# Questions for a nanobody on an excisionase-family DNA-binding domain

What is the target, and how does the starting binder sit on it? The target is an excisionase-family DNA-binding domain from Lactobacillales, a small, largely helical protein. The binder is a nanobody. Both chains are numbered sequentially from their first residue, so antibody numbering schemes do not apply.

Target: MYYTVQQTAENLEIELGYLMHLIQTKQVKTVEVDGEVLLNSAQFDFFLKQRERLLEEYQKYLDEPIPEDIDIKDED

Starting binder: EVKLVESGGGLVQPGGSLRLSCAASGSVFGLGNMGWYRQTPGKQRDLVADINTGGSTVYGDSVKGRFTISRDNTKNTVYLQMNSLKPEDTAVYYCYGEIPFEGPYWGQGTQVTVSS

Backbone model:
């Protein structure tokens, strides 16, 4: 499906300025039809999956216990 | 939270060169693209250069061939080499670093002035 820049920002729940930045840095693809910029929503399926994975990895990082002193007696 | 500190701005004559640096610190886990925008008073910010973690670059049309962006991922630092400077390059240059899906974090800006 194709959406406007405004609709795309709303659908992704990101700031319009951030989406414009992604467009300017060629991180997302656009098409122009009659002077209106549109984005195919399928390209964001990967974006959304990556976001979820990164959040899970960050949460695991916060949840990892700090190693206690490890006794070197195991070799005994 | 990512904190960005810019350096290297200043006054230079037309045709001269400057090198900007910007170091990211703090919560840099997952830091992605880094780059530069610039802004003159009363105008919107313009993209100068962007570089991803793999070294692929995007440049603004007005700086292609004169500016080179590079990065050192071990220091979370981005550099902008500015050659053949023109008076129209005069602006405040803002560094950014992205945390994916959170958006870009911005530095405080550094003034670059190209004047005789």
């Amino acid at each position: 499906m194709y959406y406007t820049v405004q609709q795309t920002a709303e659908n992704l729940e990101i700031e319009l300025g951030y989406l414009m930045h992604l467009i300017q840095t060629k991180q997302v693809k656009t098409v122009e039809v009659d002077g209106e910029v549109l984005l195919n929503s399928a390209q964001f399926d990967f974006f959304l999956k990556q976001r979820e994975r990164l959040l899970e990895e960050y949460q695991k990082y916060l949840d990892e216990p700090i190693p206690e002193d490890i006794d070197i007696k195991d070799e005994d | 939270e990512v904190k960005l500190v810019e350096s290297g701005g200043g006054l230079v004559q037309p045709g001269g060169s400057l090198r900007l640096s910007c170091a990211a610190s703090g919560s840099v886990f997952g830091l992605g693209n880094m780059g530069w925008y610039r802004q003159t008073p009363g105008k919107q910010r313009d993209l100068v250069a962007d570089i991803n973690t793999g070294g692929s670059t995007v440049y603004g049309d007005s700086v292609k061939g004169r500016f080179t962006i590079s990065r050192d991922n071990t220091k979370n630092t981005v550099y902008l080499q500015m050659n053949s400077l023109k008076p129209e390059d005069t602006a405040v240059y803002y560094c950014y670093g992205e945390i994916p899906f959170e958006g870009p974090y911005w530095g405080q800006g550094t003034q670059v002035t190209v004047s005789s």

Every structure and every effect on binding described here is computed by a prediction model; none is measured in a laboratory.

In the starting model, CDR3 does much of the work. Binder F101 lies against target F47, Q50, R51 and L54, and its backbone hydrogen-bonds to Y18. Binder E98 hydrogen-bonds to target H21 and Q27, while Y96 and P104 rest on H21 and Y18 respectively. CDR1 adds F29, against target L54, E57 and Y58. CDR2 adds D50 on T25 and V58 on K26. Framework residues Y37 and L47 complete the contact, around target H21, Q24 and T25.

## 1. F101D

Binder F101, in CDR3, packs against target F47, Q50, R51 and L54, with a backbone hydrogen bond to Y18. The mutation replaces its aromatic ring with a short, charged side chain. Is the F101D variant a poorer binder of the target than the working design?

Result: Yes, a much poorer binder, by prediction. The model no longer places the binder with confidence, and the working design stays as it was. A likely reason is that a negative charge suits the nonpolar surface of F47 and L54 badly.

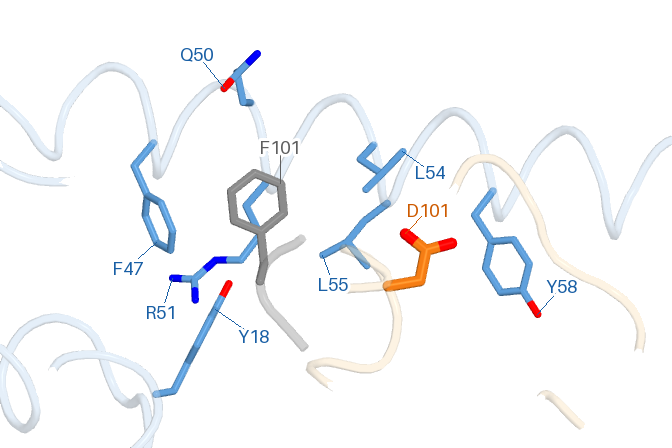
F101D laid onto the earlier design's pose, with the old side chain gray, the new one orange and target residues including Y18, F47, R51 and L54 blue. Only one of the repeated predictions is pictured each time, with dashes for its possible hydrogen bonds; a bond that most other predictions lack is treated as absent in the text.

## 2. D50T, E98Y and P100S

This mutant changes three binder residues. D50 in CDR2 packs on target T25; E98 in CDR3 hydrogen-bonds to H21 and Q27; P100, also in CDR3, only grazes Y18 and L54. Is the D50T, E98Y, P100S variant predicted to strengthen or weaken binding to the target?

Result: Predicted to weaken it greatly. No reliable placement remains, so the mutations are not kept. Losing two acidic side chains may matter, but the three changes cannot be separated here.

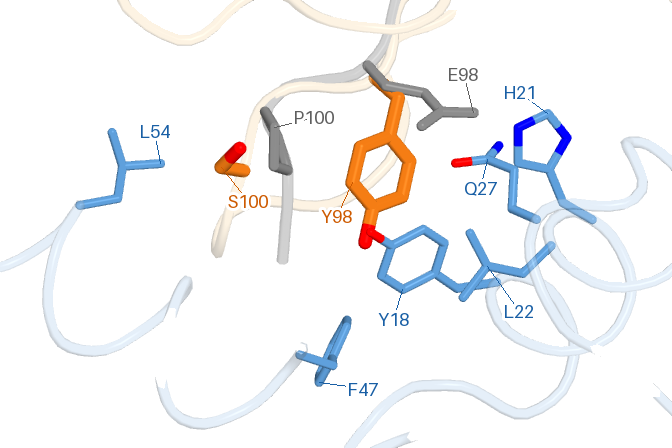
E98Y and P100S laid onto the earlier design's pose, near target residues including Y18, H21, Q27 and L54.

## 3. F29W, N33S, I99P and G103H

In CDR1, binder F29 packs on target L54, E57 and Y58, and N33 lightly meets Q27. In CDR3, I99 and G103 each make slight contact with Y18. How is the thermodynamic favourability of binding affected by F29W, N33S, I99P and G103H together?

Result: It is predicted to go down sharply. The binding pose is lost to the model, and the working design is unchanged. Proline restricts a backbone, so I99P may disturb the loop, but any of the four could be responsible.

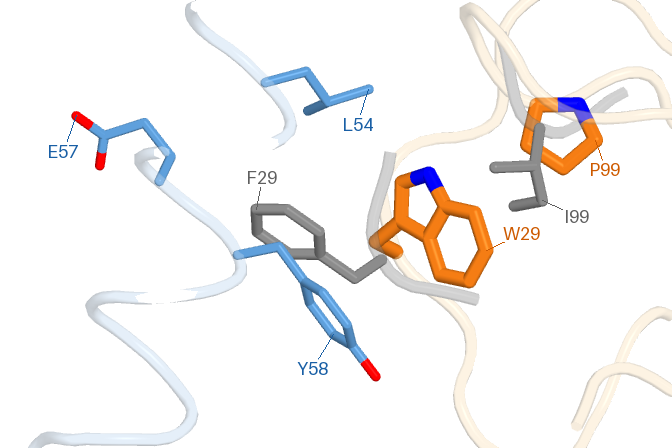
F29W and I99P laid onto the earlier design's pose, with target L54, E57 and Y58.

## 4. F29Y, N33K, D50Q and G103D

The same CDR1 pair changes again: F29, on target L54, E57 and Y58, and N33, beside Q27. D50, which packs on T25, loses its charge, and G103, near Y18, gains one. Is the F29Y, N33K, D50Q, G103D variant a poorer binder of the target than the working design?

Result: Yes, a far poorer one in the model's estimate. The mutant has no trustworthy pose and is set aside. The mutations redistribute charge across the binding face, which may be unfavourable, though no single one can be blamed.

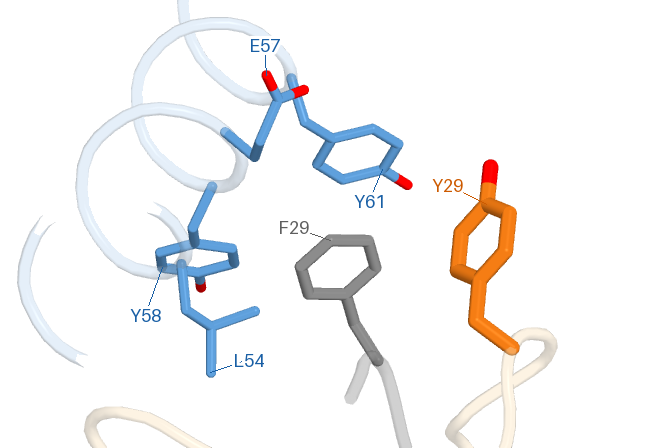
F29Y laid onto the earlier design's pose, with target L54, E57, Y58 and Y61.

## 5. V58I, E102T and P104L

Binder V58, in CDR2, packs on target K26. In CDR3, E102 lightly touches Y18 and P104 packs on it. Is the V58I, E102T, P104L variant predicted to strengthen or weaken binding to the target?

Result: Predicted to strengthen it, so all three mutations enter the working design. I58 now packs on T25, T102 lightly meets I14, Y18 and R51, and L104 covers both Y18 and H21. Unmutated E98 shifts its hydrogen bond and packing from H21 to Y18. The larger nonpolar side chains at 58 and 104 may help, but the trial does not divide the credit.

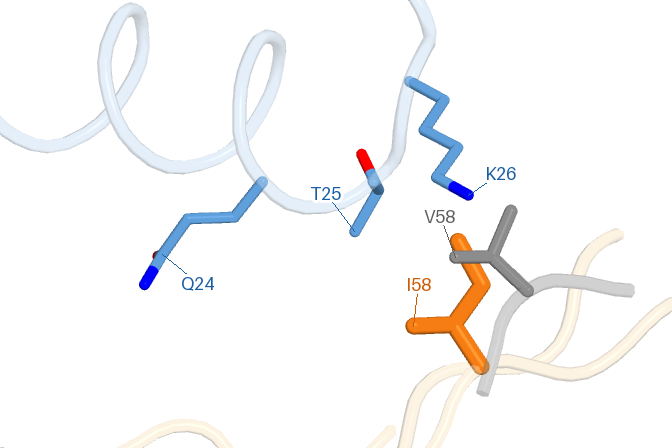
V58I beside target Q24, T25 and K26.

## 6. I99A, G103Q and L104P

Three CDR3 residues change. Binder I99 and G103 each brush target Y18, while L104 packs on Y18 and H21. How is the thermodynamic favourability of binding affected by I99A, G103Q and L104P together?

Result: It is predicted to go down by a large margin. The model finds no dependable pose, and the working design keeps its three residues. Replacing leucine with proline removes a flexible nonpolar side chain, a possible contributor among three.

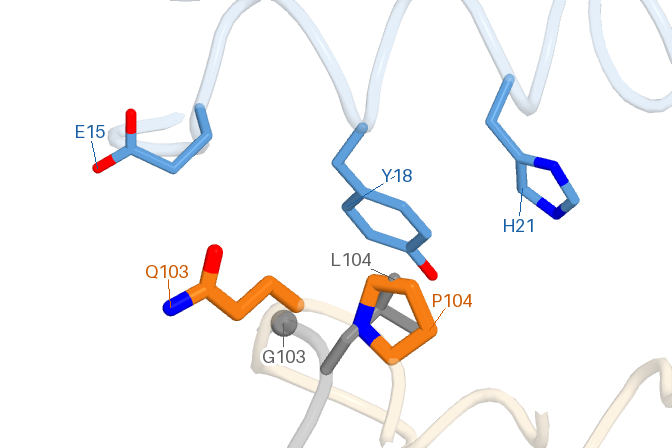
L104P and G103Q near target E15, Y18 and H21.

## 7. F29A, F101H and T102Y

Binder F29 now packs on target E57 and Y58. F101 holds F47, Q50, R51 and L54, with its backbone bonded to Y18, and T102 lightly touches I14, Y18 and R51. Is the F29A, F101H, T102Y variant a poorer binder of the target than the working design?

Result: Yes, a poorer binder, by prediction, and the mutations are dropped. A29 has no steady contact. H101 packs only on F47 and Q50, although its backbone hydrogen-bonds to both Y18 and R51; Y102 merely grazes Y18 and R51. Lost nonpolar contact at 29 and 101 is a plausible cause, with the shares unknown.

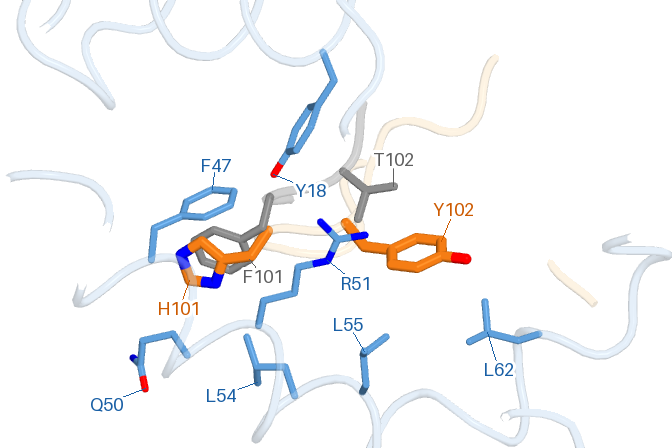
F101H and T102Y among target residues including Y18, F47, R51 and L54.

## 8. L104F

Binder L104 packs on target Y18 and H21. The mutation exchanges its branched side chain for a larger aromatic one. Is the L104F variant predicted to strengthen or weaken binding to the target?

Result: Predicted to weaken it, so L104 remains. F104 packs on the same two residues, Y18 and H21. The contacts therefore do not explain the loss.

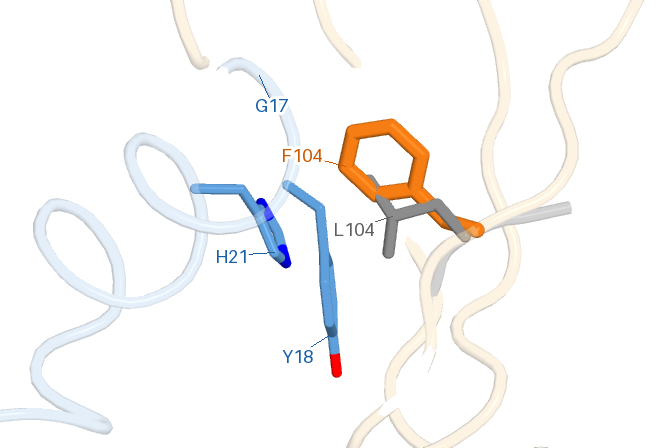
L104F beside target G17, Y18 and H21.

## 9. D50G

Binder D50 packs on target T25 from CDR2. Glycine removes the side chain altogether. How is the thermodynamic favourability of binding affected by D50G?

Result: It is predicted to go down greatly. The confident pose disappears, and D50 stays in the working design. Losing the acidic side chain may be the cause, but one contact with T25 seems too little to account for so large an effect.

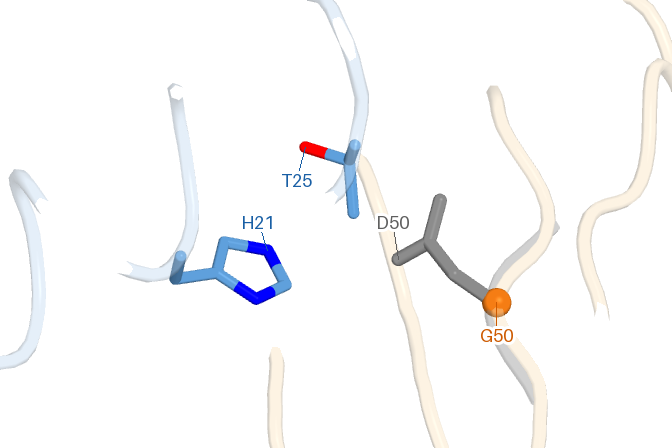
D50G laid onto the earlier design's pose, with target H21 and T25.

## 10. F101V

Binder F101 again faces target F47, Q50, R51 and L54, with its backbone bonded to Y18. This mutation keeps the side chain nonpolar but makes it smaller. Is the F101V variant a poorer binder of the target than the working design?

Result: Yes, the model expects a poorer binder, and F101 is retained. V101 keeps the backbone bond and the packing on F47, Q50 and R51, but loses L54. E98 regains hydrogen bonds to H21 and Q27, yet these do not compensate. The smaller side chain probably fills the site less well.

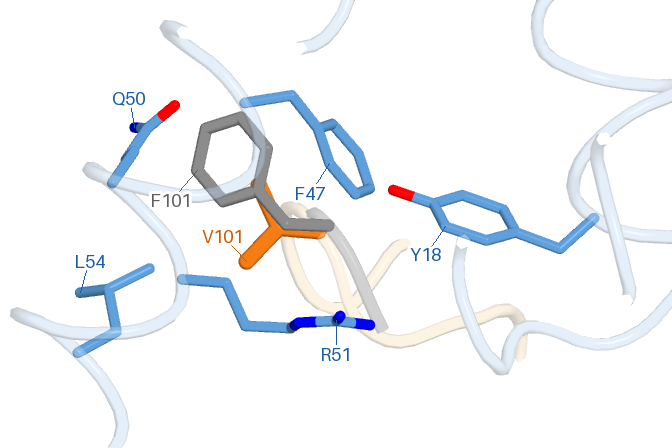
F101V among target Y18, F47, Q50, R51 and L54.

## 11. N52T

Binder N52, in CDR2, has no steady contact with the target. Is the N52T variant predicted to strengthen or weaken binding to the target?

Result: Predicted to strengthen it, and T52 joins the working design. T52 does not touch the target either. Elsewhere, E98 adds hydrogen bonds to H21 and Q27. Any benefit from T52 must be indirect, and the contacts do not show how it arises.

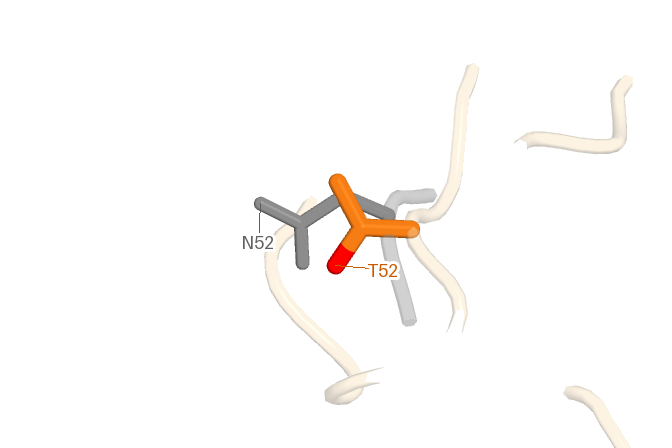
N52T in CDR2, with no target residue close enough to be drawn.

## 12. S27T, T53I, S56G and I99A

Binder S27, in CDR1, grazes target Y58. T53 and S56, in CDR2, have no steady contact, and I99, in CDR3, lightly touches Y18 and L54. How is the thermodynamic favourability of binding affected by S27T, T53I, S56G and I99A together?

Result: It is predicted to go up, and all four mutations are carried forward. T27, I53 and G56 make no steady contact, while A99 touches only Y18, and lightly. E98 now packs on H21 and gives up its bond to Y18. The mutated residues' own contacts do not explain the gain, which belongs to the group.

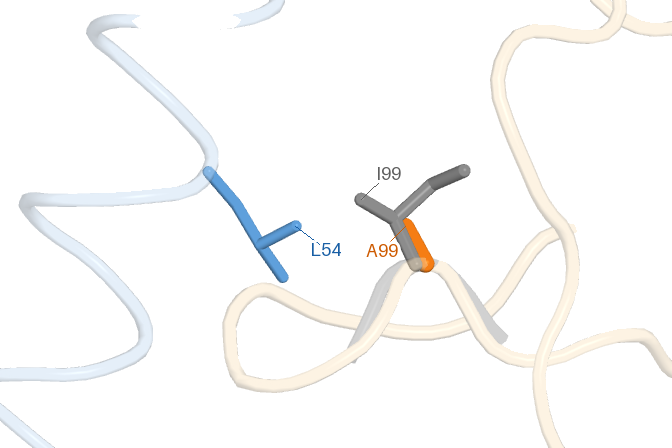
I99A near target L54.

## 13. T102F

Binder T102, in CDR3, hydrogen-bonds to target Y18 through its backbone. The mutation swaps a small polar side chain for a large aromatic one. Is the T102F variant a poorer binder of the target than the working design?

Result: No, it is predicted to be a better binder, and F102 is kept. It packs on R51, L54 and L55, in place of the backbone bond. A large nonpolar side chain plausibly suits the two leucines.

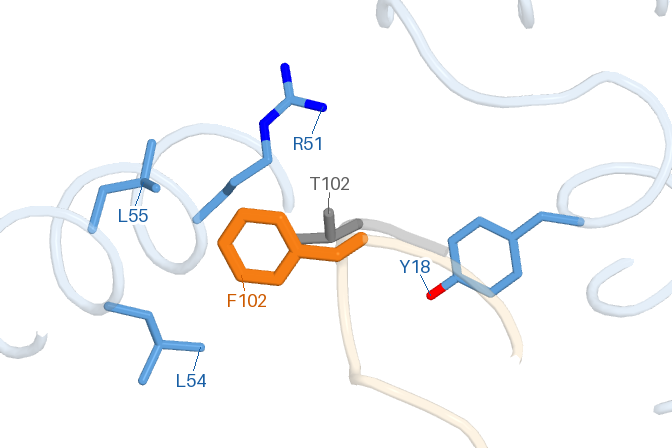
T102F with target Y18, R51, L54 and L55.

## 14. Y96H, F101L, F102L and L104N

Four CDR3 residues change. Binder Y96 packs on target H21; F101 on F47, Q50, R51 and L54; F102 on R51, L54 and L55; and L104 on Y18 and H21. Is the Y96H, F101L, F102L, L104N variant predicted to strengthen or weaken binding to the target?

Result: Predicted to weaken it severely. The pose becomes unreliable, and the working design stands. Three aromatic side chains go at once, and L104 becomes polar, so a poorer nonpolar fit is likely, without a single culprit.

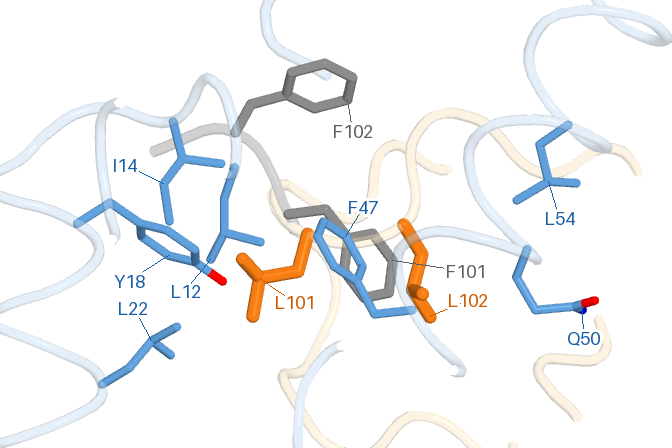
F101L and F102L near target residues including Y18, F47, Q50 and L54.

## 15. E98L

Binder E98 hydrogen-bonds to target H21 and Q27 and packs on H21. Leucine is similar in size but uncharged and nonpolar. How is the thermodynamic favourability of binding affected by E98L?

Result: It is predicted to go down strongly. The model loses confidence in the pose, and E98 stays. Leucine's side chain cannot hydrogen-bond, which probably leaves polar H21 and Q27 unsatisfied.

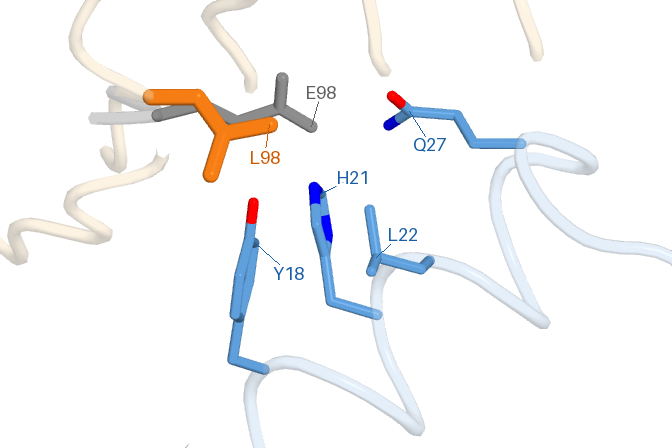
E98L laid onto the earlier design's pose, with target Y18, H21, L22 and Q27.

## 16. I58T

Binder I58 packs on target T25 and K26. Threonine is smaller and more polar. Is the I58T variant a poorer binder of the target than the working design?

Result: Yes, a poorer binder, according to the model, and I58 remains. T58 only skims Q24. The reduced nonpolar bulk is a likely reason.

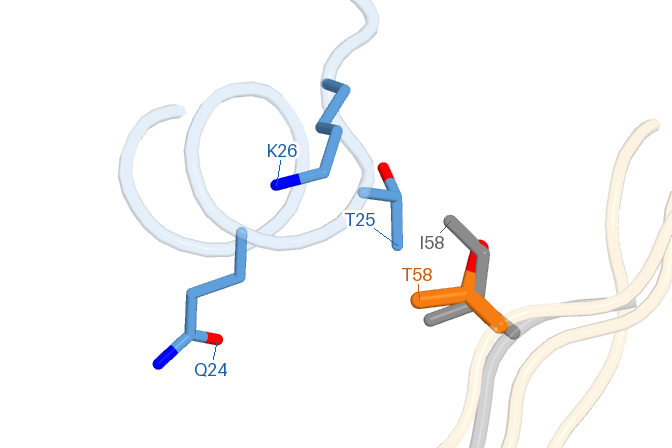
I58T beside target Q24, T25 and K26.

## 17. E98D

Binder E98 holds target H21 and Q27. Aspartate keeps the negative charge on a shorter side chain. Is the E98D variant predicted to strengthen or weaken binding to the target?

Result: Predicted to weaken it greatly, so the mutation is rejected. D98 hydrogen-bonds to and packs on Y18 instead, losing H21 and Q27. Charge alone is evidently not enough in the model; the shorter reach probably matters.

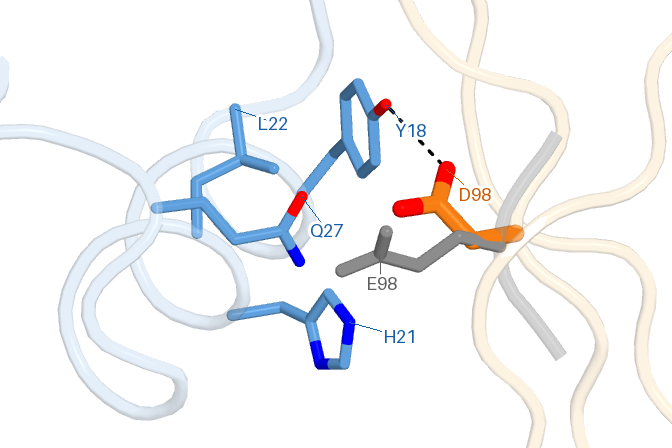
E98D among target Y18, H21, L22 and Q27.

## 18. D50L, Y96E, A99I and F101L

Binder D50 packs on target T25, Y96 on H21, and F101 on F47, Q50, R51 and L54; A99 barely meets Y18. How is the thermodynamic favourability of binding affected by D50L, Y96E, A99I and F101L together?

Result: It is predicted to go down heavily. No convincing pose survives, and the working design is unchanged. Moving the acidic group from 50 to 96 and losing two aromatic rings may all contribute.

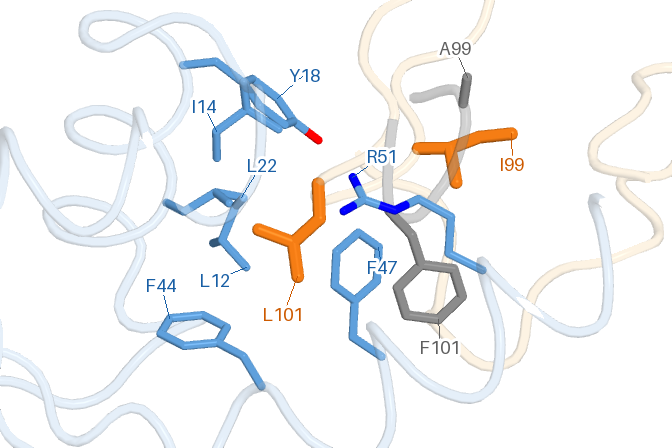
F101L and A99I near target residues including Y18, L22, F47 and R51.

## 19. E98S

Binder E98 still bonds to target H21 and Q27. Serine is small, polar and uncharged. Is the E98S variant a poorer binder of the target than the working design?

Result: Yes, a poorer binder, by prediction, and E98 is retained. S98 just touches Y18. Its small side chain probably cannot replace the contacts with H21 and Q27.

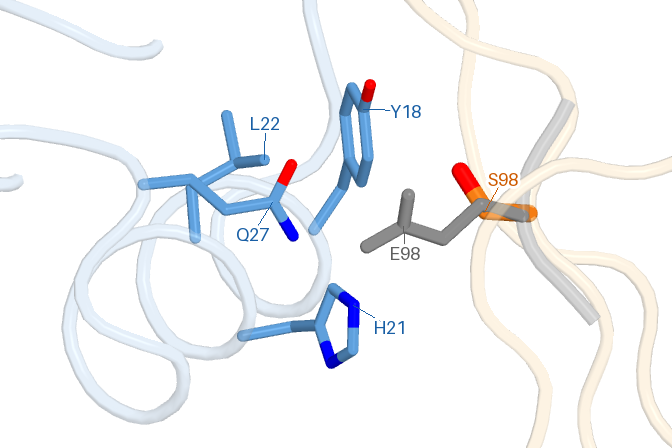
E98S among target Y18, H21, L22 and Q27.

## Which design is the overall best?

The best is the T102F mutant from trial 13, predicted to bind far better than the start. It differs from the starting binder by S27T, N52T, T53I, S56G, V58I, I99A, E102F and P104L.

Final binder: EVKLVESGGGLVQPGGSLRLSCAASGTVFGLGNMGWYRQTPGKQRDLVADITIGGGTIYGDSVKGRFTISRDNTKNTVYLQMNSLKPEDTAVYYCYGEAPFFGLYWGQGTQVTVSS

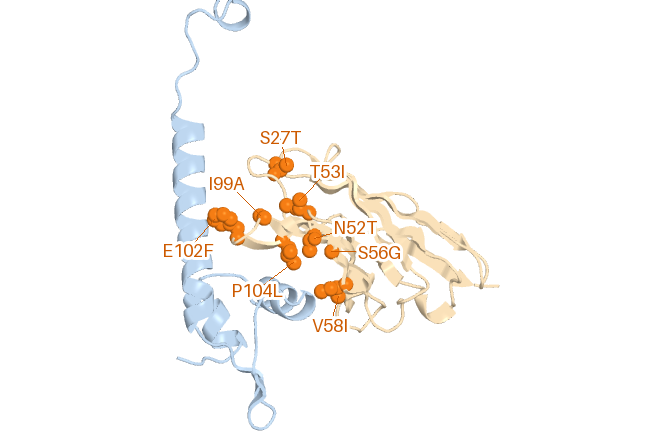
The whole final complex, with the target pale blue, the binder pale orange and the side chains that differ from the start as orange spheres.

## What does this target want from a binder?

The predictions favor a large aromatic side chain at binder 101, against target F47, Q50, R51 and L54. Valine is weaker and aspartate much weaker; histidine and leucine appear only in losing groups. Phenylalanine at 102 extends this surface over L54 and L55.

Glutamate is the best choice tried at 98, facing H21 and Q27. Leucine, aspartate and serine each weaken predicted binding on their own, so both the acidic group and its reach seem to count.

At 58, isoleucine is favored over threonine beside T25 and K26. At 104, leucine is favored over phenylalanine on Y18 and H21, while proline and asparagine fail only in company. Keeping D50 is prudent: glycine alone is very costly, though its contacts do not fully say why.

The evidence is thinner for F29 and Y96, whose replacements were always tested alongside others. Keeping both aromatic is the cautious reading. N52T shows that a residue without target contact can still shift the prediction. Above all, the predictions advise against a charge at 101, a lost or shortened acid at 98, and a missing side chain at 50.